Side-chain edits in a minibinder against a VOC domain-containing protein

The surface that the binder covered on its target, a VOC domain-containing protein, was made of β-strands and adjoining loops. It was largely polar, with asparagine, serine, threonine and charged side chains lying among a few nonpolar groups. The binder was a miniprotein of 63 residues. All structures were computed, and every statement about binding rests on a prediction for the interface, not on a measurement.

Target sequence: MVTNVNHLHIKTADPGKTAQWFVKNLGAKIAAENRSGERVSFRLDLHGLALNVTDFIEGQKLGQHYGMEHLALDTDDIAGEVKRLKAAGARILEERQLPDGRHVCFFEGPEGVRLEVMEVLK

Starting binder sequence: SLNFFDLYAEVLDLERDDDGRVVRSHLRKPSGEEIYIYFDYSRKVAVAKDLDGNVLSTVRLLN

Predicted complex (target, then binder):
């Protein structure tokens, strides 16, 4: 079952400017920064909500858009959650494994809202 | 962990310690480039390396 909110992913053409806007105007704090060449990405803590702030991710199979791109939730049973979501009629978009071994599943909710469930490491 | 939130790559292989935690992942990027990520849970860091062993990045593991 879903156990927690993991993060909200914001995609933006200027992650530095966007992250700074949240820090300055809404009291977010920078929890992590990744840099690869000219590209920079941030994870912010917005009053307990994790925000991923990135440009488009190179090679992502699913279509991408700027703005709020997806909401991610934790689950203690990824296989069971995916089965339940399929039975409820959710449209499964992509299933994959992260570098740390966690399985994730992207799916579509009402109005085309893109959602993700993420396995919690034991 | 969450520190790889800007990386999209195929997992080719995972090496685990005796506790079942991933200590090394072998990845292929969409470009075809392959990298290793080494996880050090005691120091709470992960290090990405190319196939020649050159350090590409070091990130802190966040939970």
């Amino acid at each position: 079952m879903v156990t927690n909110v993991n993060h909200l992913h914001i995609k933006t053409a200027d992650p530095g400017k966007t992250a700074q806007w949240f820090v300055k105007n809404l009291g977010a704090k920078i929890a992590a920064e990744n840099r690869s060449g000219e590209r920079v990405s941030f994870r912010l803590d917005l009053h307990g909500l994790a925000l991923n702030v990135t440009d488009f991710i190179e090679g992502q199979k699913l279509g991408q858009h700027y703005g709020m791109e997806h909401l991610a939730l934790d689950t203690d049973d990824i296989a069971g959650e995916v089965k339940r979501l399929k039975a409820a009629g959710a449209r499964i978009l992509e299933e994959r494994q992260l570098p740390d071994g966690r399985h994730v599943c992207f799916f579509e909710g009402p109005e085309g809202v893109r959602l993700e469930v993420m396995e919690v490491l034991k | 962990s969450l520190n790889f939130f800007d990386l999209y790559a195929e997992v080719l292989d995972l090496e685990r310690d005796d506790d079942g935690r991933v200590v090394r992942s072998h990845l292929r990027k969409p470009s075809g480039e392959e990298i290793y990520i080494y996880f050090d849970y005691s120091r709470k860091v992960a290090v990405a390396k190319d196939l020649d062993g050159n350090v590409l990045s070091t990130v802190r593991l966040l939970n």

In the starting model, the binder's N-terminal loop set Phe5 and Asp6 against the target strands around Asn34 and Ser41, and Tyr8 near target Gln60 and Glu94. Binder Ser25, Leu27 and Phe39 gathered around target Pro99. Each mutant carried a single edit, chosen by a script, and was compared with the best design so far, called the incumbent. An edit was carried forward only when its mutant became the incumbent.

The first mutant changed valine 45 to isoleucine, at a site in the binder's fourth strand that had no lasting contact with the target. Predicted affinity was essentially unchanged, and the starting design remained the incumbent. Isoleucine did not engage the target either, so its extra carbon probably had nothing to add to the interface.

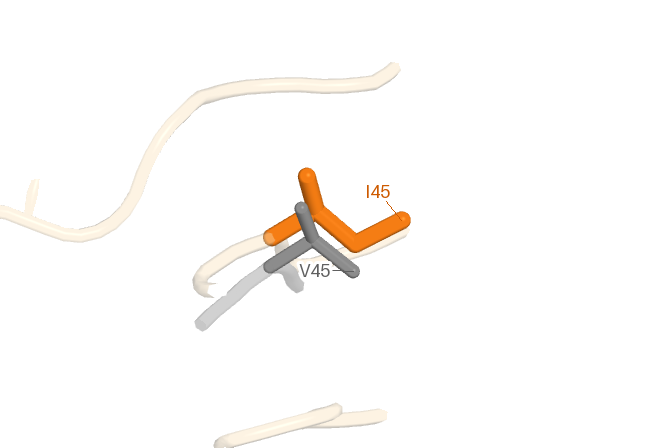
The edit of valine 45 to isoleucine is shown with the old side chain in gray and the new in orange; target residues, blue in other close-ups, are too distant to be drawn. Each close-up shows one of several predicted models, with close polar atoms joined by dashes; the discussion ignores those that don't recur across predictions.

The edit of leucine 2 to isoleucine altered a residue of the N-terminal loop that rested against target Arg43. The mutant was neither a better nor a poorer predicted binder and was set aside. Ile2 only grazed target Arg102, and binder Asp6 no longer lay closely against target Asn34. The contact between leucine and Arg43 thus seemed to be worth little.

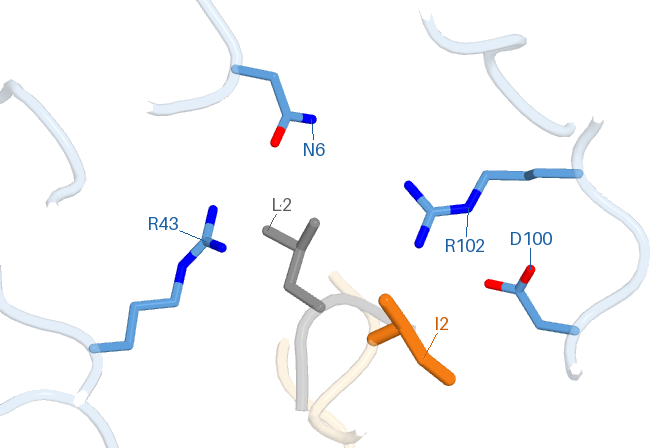
The edit of leucine 2 to isoleucine is shown with target Asn6, Arg43, Asp100 and Arg102.

The same residue beside target Arg43 was next edited from leucine 2 to tyrosine. Predicted affinity rose, and this mutant became the incumbent. Tyr2 lay against a different patch, formed by target Leu98, Pro99 and Asp100. A long, flat aromatic side chain could plausibly reach and cover this proline-containing turn where leucine and isoleucine could not.

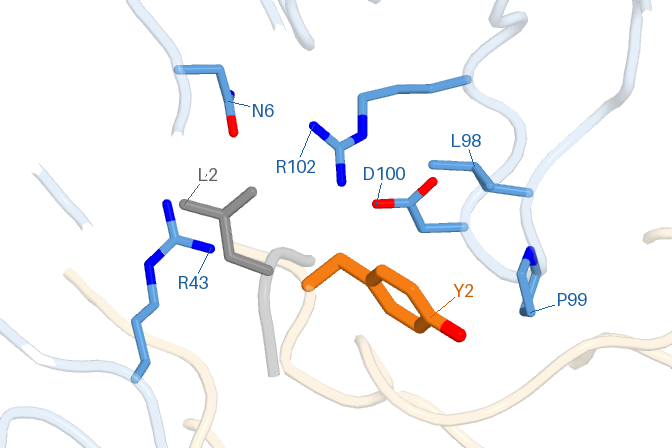
The edit of leucine 2 to tyrosine is shown among target residues including Arg43, Leu98, Pro99 and Asp100.

In the binder's first strand, leucine 14 to valine shortened a side chain that just brushed target Gln97, Pro99 and Gly101. The result was a poorer predicted binder. Val14 kept only a faint contact with Gln97, which suggested that even the light coverage provided by leucine was useful, or that leucine better suited the binder's own fold.

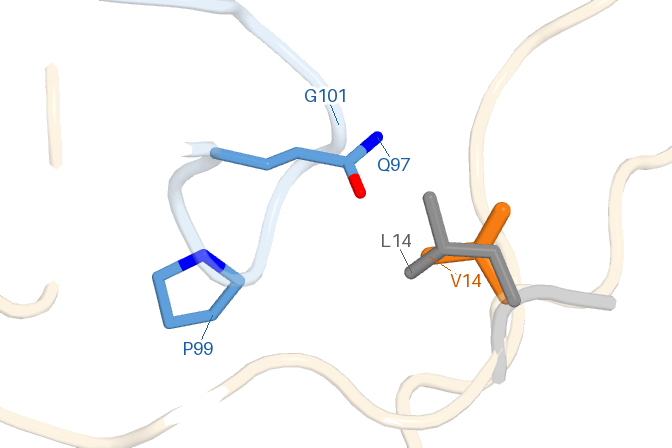
The edit of leucine 14 to valine is shown near target Gln97, Pro99 and Gly101.

The edit of tyrosine 8 to aspartate replaced a loop residue that lay along target Gly59, Gln60, Lys61, Glu94 and Arg96 and formed a hydrogen bond with Glu94. Predicted affinity fell steeply. Asp8 still touched Gln60 and made a salt bridge with Arg96, but it brought a negative charge close to Glu94. The salt bridge apparently could not repay that repulsion and the loss of the ring and its hydrogen bond. Elsewhere, binder residues 56 to 58, in the fifth strand, gained contacts with target Arg35 and Ser36. Binder Tyr2 left target Pro99 and Asp100, and binder Asn3 lost its backbone hydrogen bond to target Asn34.

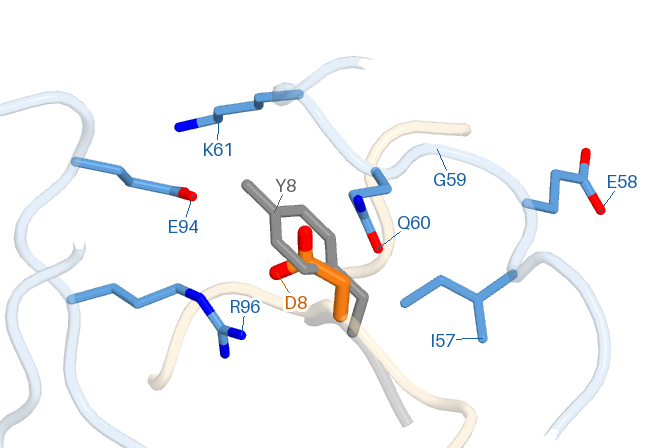
The edit of tyrosine 8 to aspartate is shown with target Ile57 to Lys61, Glu94 and Arg96.

With leucine 14 to tryptophan, a large ring took the place of the side chain that skimmed target Gln97, Pro99 and Gly101. This edit was expected to reduce affinity. Trp14 did press against Gln97 and Gly101 and formed a hydrogen bond to the backbone of Pro99, but the binder shifted on the target, trading N-terminal contacts for fifth-strand contacts as in the preceding mutant. The ring may have been too bulky to fit without disturbing the rest of the interface.

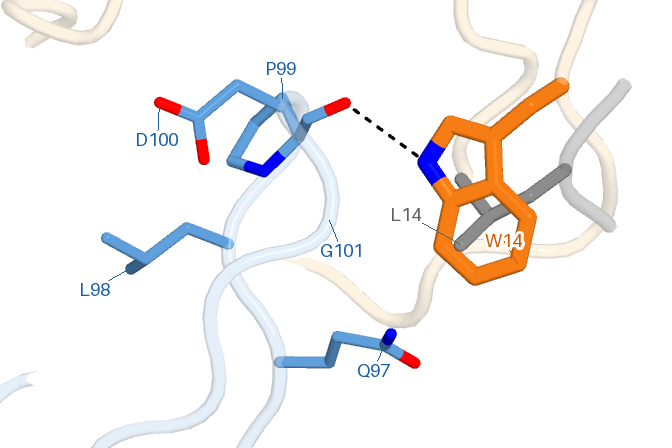
The edit of leucine 14 to tryptophan is shown beside target Gln97 to Gly101.

In the second strand, serine 25 to alanine removed the hydroxyl from a residue that touched target Pro99 and was hydrogen-bonded to its backbone. The mutant was a better predicted binder and became the incumbent, now carrying both Tyr2 and Ala25. Alanine stayed against Pro99 without the hydrogen bond. A methyl group may have suited the nonpolar proline ring better than a hydroxyl, which must shed water to be buried.

The fifth strand also engaged. Binder Leu56 made a hydrogen bond through its backbone to target Ser36, binder Ser57 rested on that serine, and binder Thr58 paired its backbone with that of target Arg35. Meanwhile binder Tyr2 gave up target Pro99 and Asp100, and binder Asn3 lost its bond to target Asn34. The same exchange had occurred in two poorer mutants, so it did not by itself ensure a gain.

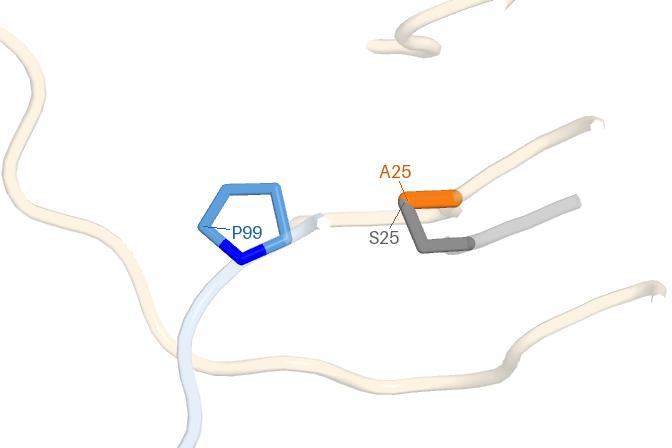
The edit of serine 25 to alanine is shown against target Pro99.

The edit of leucine 61 to glutamate put a charge on a fifth-strand residue that only glanced off target Ala31 and Ala32. Predicted affinity held about level, and the incumbent stayed. Glu61 touched the two alanines just as lightly, consistent with a side chain that contributed little to the interface. New contacts from binder Phe4 and Asp6 to target Asn34, and from binder Leu62 to target Ile30, brought no evident benefit.

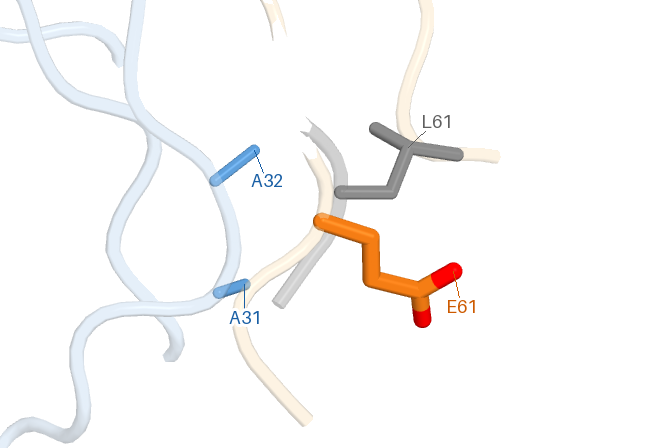
The edit of leucine 61 to glutamate is shown with target Ala31 and Ala32.

The edit of valine 45 to isoleucine was then repeated on the incumbent bearing Tyr2 and Ala25, in which the valine still made no persistent target contact. This time it was expected to hurt. Ile45 also stayed clear of the target, but binder residues 56 to 58 lost their hold on target Arg35 and Ser36, while binder Tyr2 returned to target Pro99 and binder Asn3 to target Asn34. The effect was presumably indirect, perhaps passed through the binder's own packing. An edit that was neutral in one background did not remain so in another.

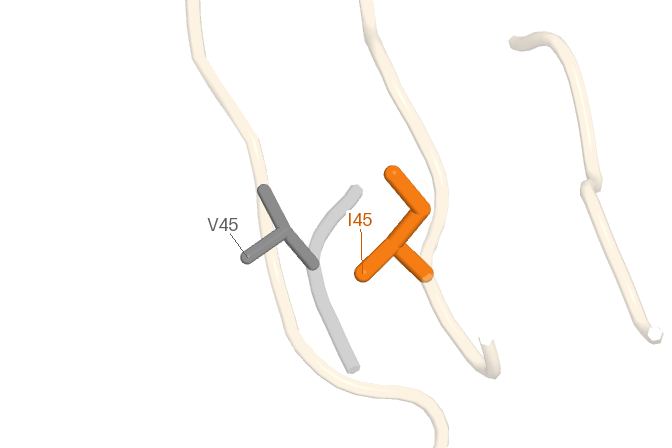
The edit of valine 45 to isoleucine is shown with no target residue near enough to be drawn.

The change of leucine 61 to alanine trimmed the side chain that lightly met target Ala31 and Ala32. It was expected neither to help nor to hurt and was not retained. Ala61 kept the same marginal contacts, while binder Phe4 reached target Asn34 and binder Leu62 reached target Ile30. With leucine, glutamate and alanine all faring alike, size and charge seemed to matter little here.

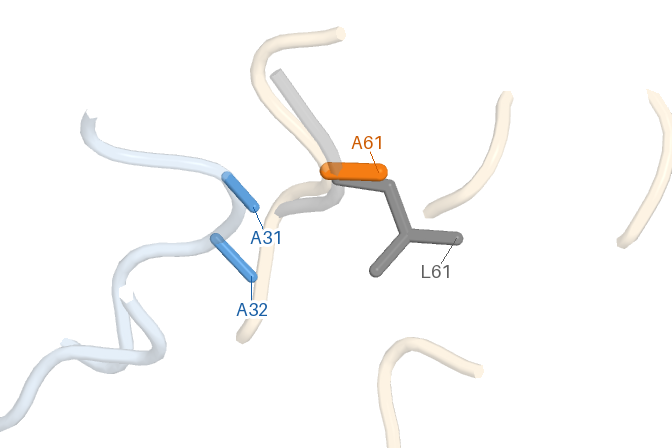
The edit of leucine 61 to alanine is shown next to target Ala31 and Ala32.

In the N-terminal loop, phenylalanine 5 to tryptophan enlarged a ring seated among target Glu33, Asn34, Ser41, Phe42, Arg43, Asn52 and Thr54. The mutant was a far poorer predicted binder. Trp5 kept most of those neighbors, touched Ala32 in place of Glu33 and added a hydrogen bond to Ser41. The contacts did not explain the loss, although the larger ring may have fitted only with strain.

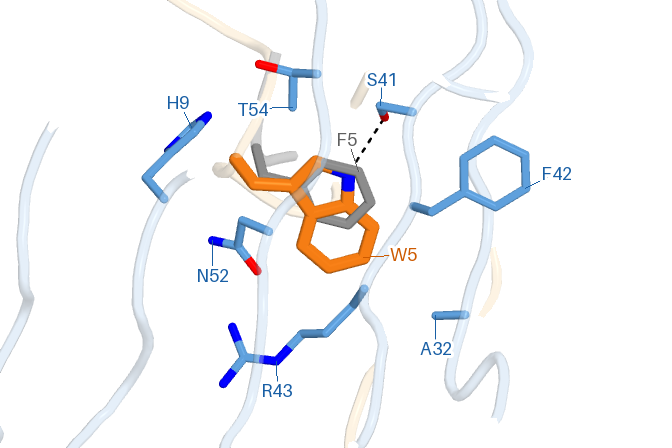
The edit of phenylalanine 5 to tryptophan is shown among target residues including Ala32, Ser41, Phe42, Arg43, Asn52 and Thr54.

The edit of leucine 27 to glycine removed a second-strand side chain that leaned on target Pro99. Predicted affinity fell sharply. Gly27 had no stable contact with the target. The likely cost was the loss of nonpolar cover for the proline, possibly compounded by the tendency of glycine to destabilize a β-strand.

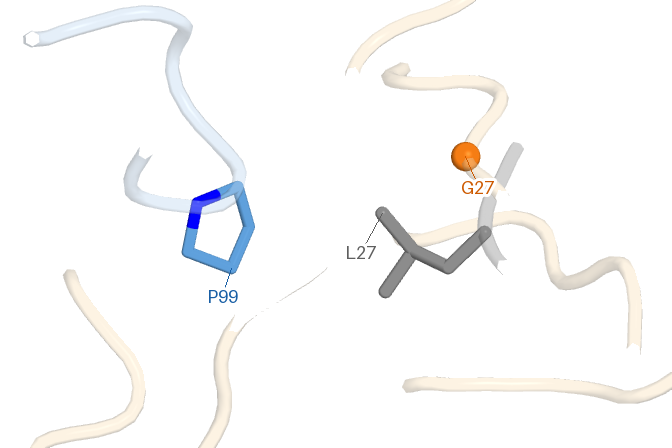
The edit of leucine 27 to glycine is shown with target Pro99.

With phenylalanine 5 to arginine, a flexible, charged chain replaced the ring that sat on the target strands around Ser41, Arg43 and Asn52. This was expected to reduce affinity greatly. Arg5 formed a hydrogen bond with target His7 and a salt bridge with target Glu116, but lay near the like charge of Arg43. The binder shifted, so that its Tyr8 moved off target Lys61 and Glu94 and its Asp6 lost a hydrogen bond to target Asn34. The new polar bonds, and contacts gained elsewhere with target Ile57 and Pro99, seemed a poor substitute for the seated ring.

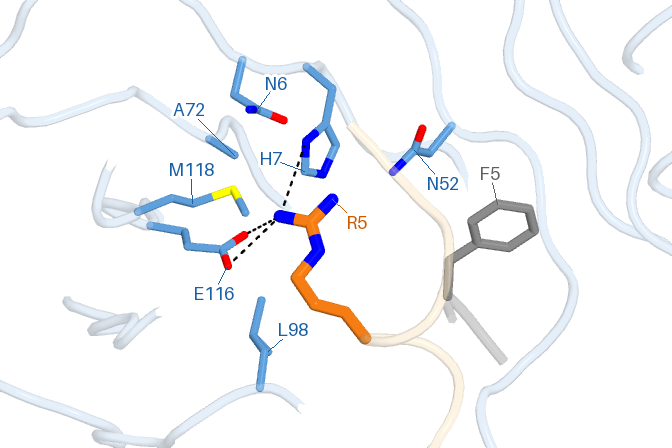
The edit of phenylalanine 5 to arginine is shown with the old binder laid onto the new pose, near target residues including His7, Asn52 and Glu116.

In the fifth strand, valine 59 to alanine cut back a side chain that lay against target Asn34. A much poorer predicted binder resulted. Ala59 scarcely reached Asn34, and binder residues 56 to 58 lost their contacts with target Arg35 and Ser36. Valine favors strand geometry more than alanine does, so it probably both covered Asn34 and kept the neighboring backbone aligned for pairing.

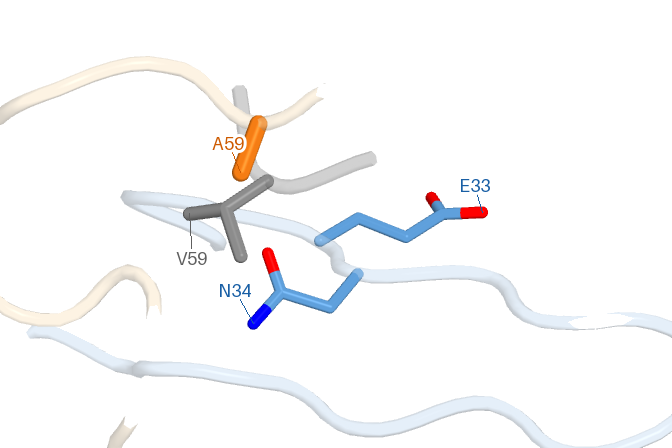
The edit of valine 59 to alanine is shown beside target Glu33 and Asn34.

The edit of phenylalanine 5 to leucine put a smaller hydrophobic group in place of the ring that spanned the target strands from Asn34 across to Thr54. Predicted affinity fell by a wide margin. Leu5 touched only target Ser41, Asn52 and Thr54. Binder Asp6 lost its hydrogen bond to target Asn34, and binder Leu56 and Ser57 parted from target Ser36. Hydrophobicity alone appeared insufficient at a site that suited a broad, flat ring.

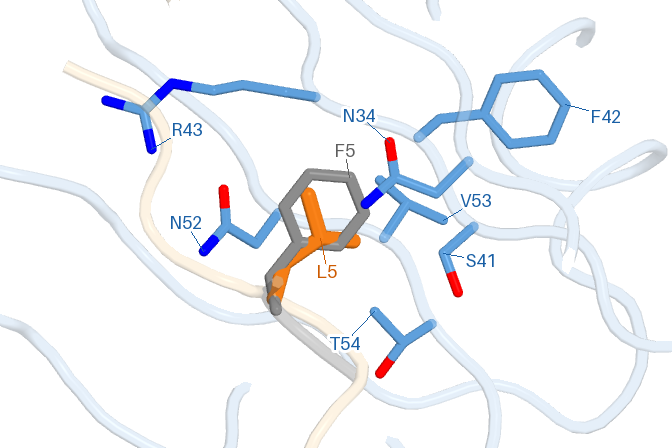
The edit of phenylalanine 5 to leucine is shown among target residues including Asn34, Ser41, Arg43, Asn52 and Thr54.

The change of phenylalanine 5 to asparagine exchanged the same ring, bedded against target Ser41, Phe42, Arg43 and their neighbors, for a small amide. It was expected to hurt severely. Asn5 made only slight contact with target His7, His9, Asn52 and Ile57. Binder Asn3 found target His7 and binder Phe4 found target Pro99 and Asp100, but the fifth strand lost hydrogen bonds to target Glu33, Arg35 and Ser36. Since larger, smaller, charged and polar replacements all did much worse, the particular shape of phenylalanine was probably what mattered.

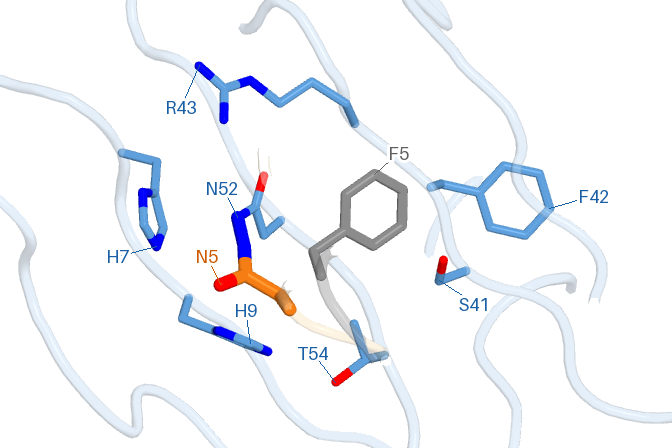
The edit of phenylalanine 5 to asparagine is shown among target residues including His7, His9, Ser41 and Asn52.

Near the C-terminus, leucine 62 to aspartate altered a loop residue that rested on target Ala31 and shared a backbone hydrogen bond with it. The mutant was a far poorer predicted binder. Asp62 kept no regular contact with the target, and binder residues 56 to 58 also let go of target Arg35 and Ser36. Aspartate could in principle make the same backbone bond, so the nonpolar leucine side chain may have been what held this end of the segment in place.

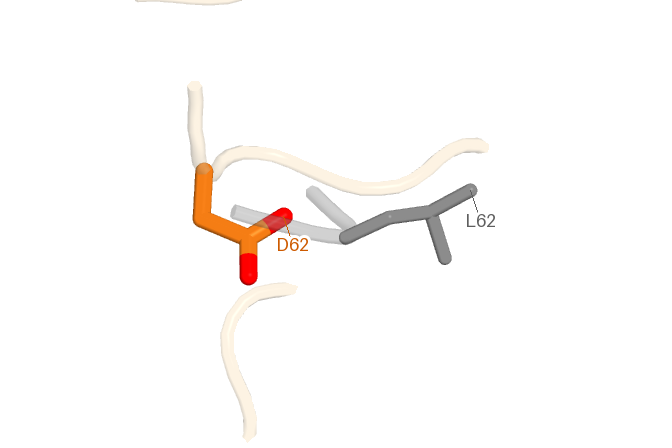
The edit of leucine 62 to aspartate is shown with the old binder laid onto the new pose and no target residue close enough to be drawn.

The best design overall combined leucine 2 to tyrosine with serine 25 to alanine. It was a far better predicted binder than the starting design, and its interface was modelled with confidence.

Final binder sequence: SYNFFDLYAEVLDLERDDDGRVVRAHLRKPSGEEIYIYFDYSRKVAVAKDLDGNVLSTVRLLN

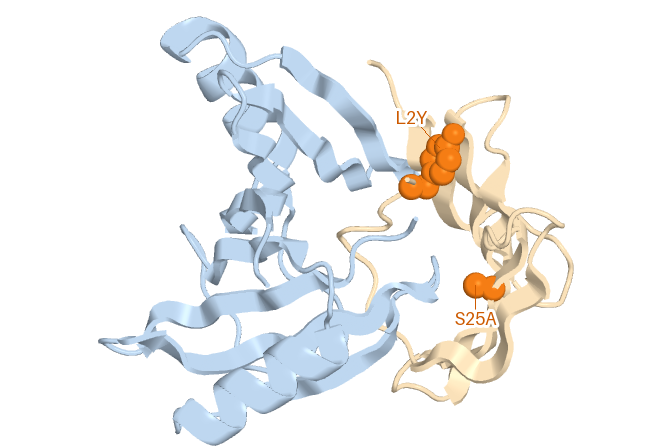
The whole final complex is shown with the target in pale blue, the binder in pale orange and the side chains that differ from the start, Tyr2 and Ala25, as orange spheres.

For this target, the predictions favored well-fitted aromatic and nonpolar side chains, despite the polar surface. They preferred phenylalanine at binder position 5, on the strands around target Ser41 and Asn52, and tyrosine at position 8, between the target's Gly59 to Lys61 loop and Glu94. Around target Pro99 they favored nonpolar cover, with alanine at position 25 and leucine at positions 27 and 14, alongside the untested binder Ile37 and Phe39. Tyrosine was preferred at position 2 when introduced, although it made no steady contact in the final interface and its role there remained uncertain.

The predictions also favored backbone pairing between binder residues 56 to 62 and the target strand from Ala31 to Ser36, supported by valine at position 59 and leucine at position 62. Position 61 was tolerant, whereas position 45, away from the target, was best left as valine. They argued against resizing the side chains at positions 5 and 14, trimming those at positions 27 and 59, and placing charged residues at positions 5, 8 or 62, even where a new salt bridge could form.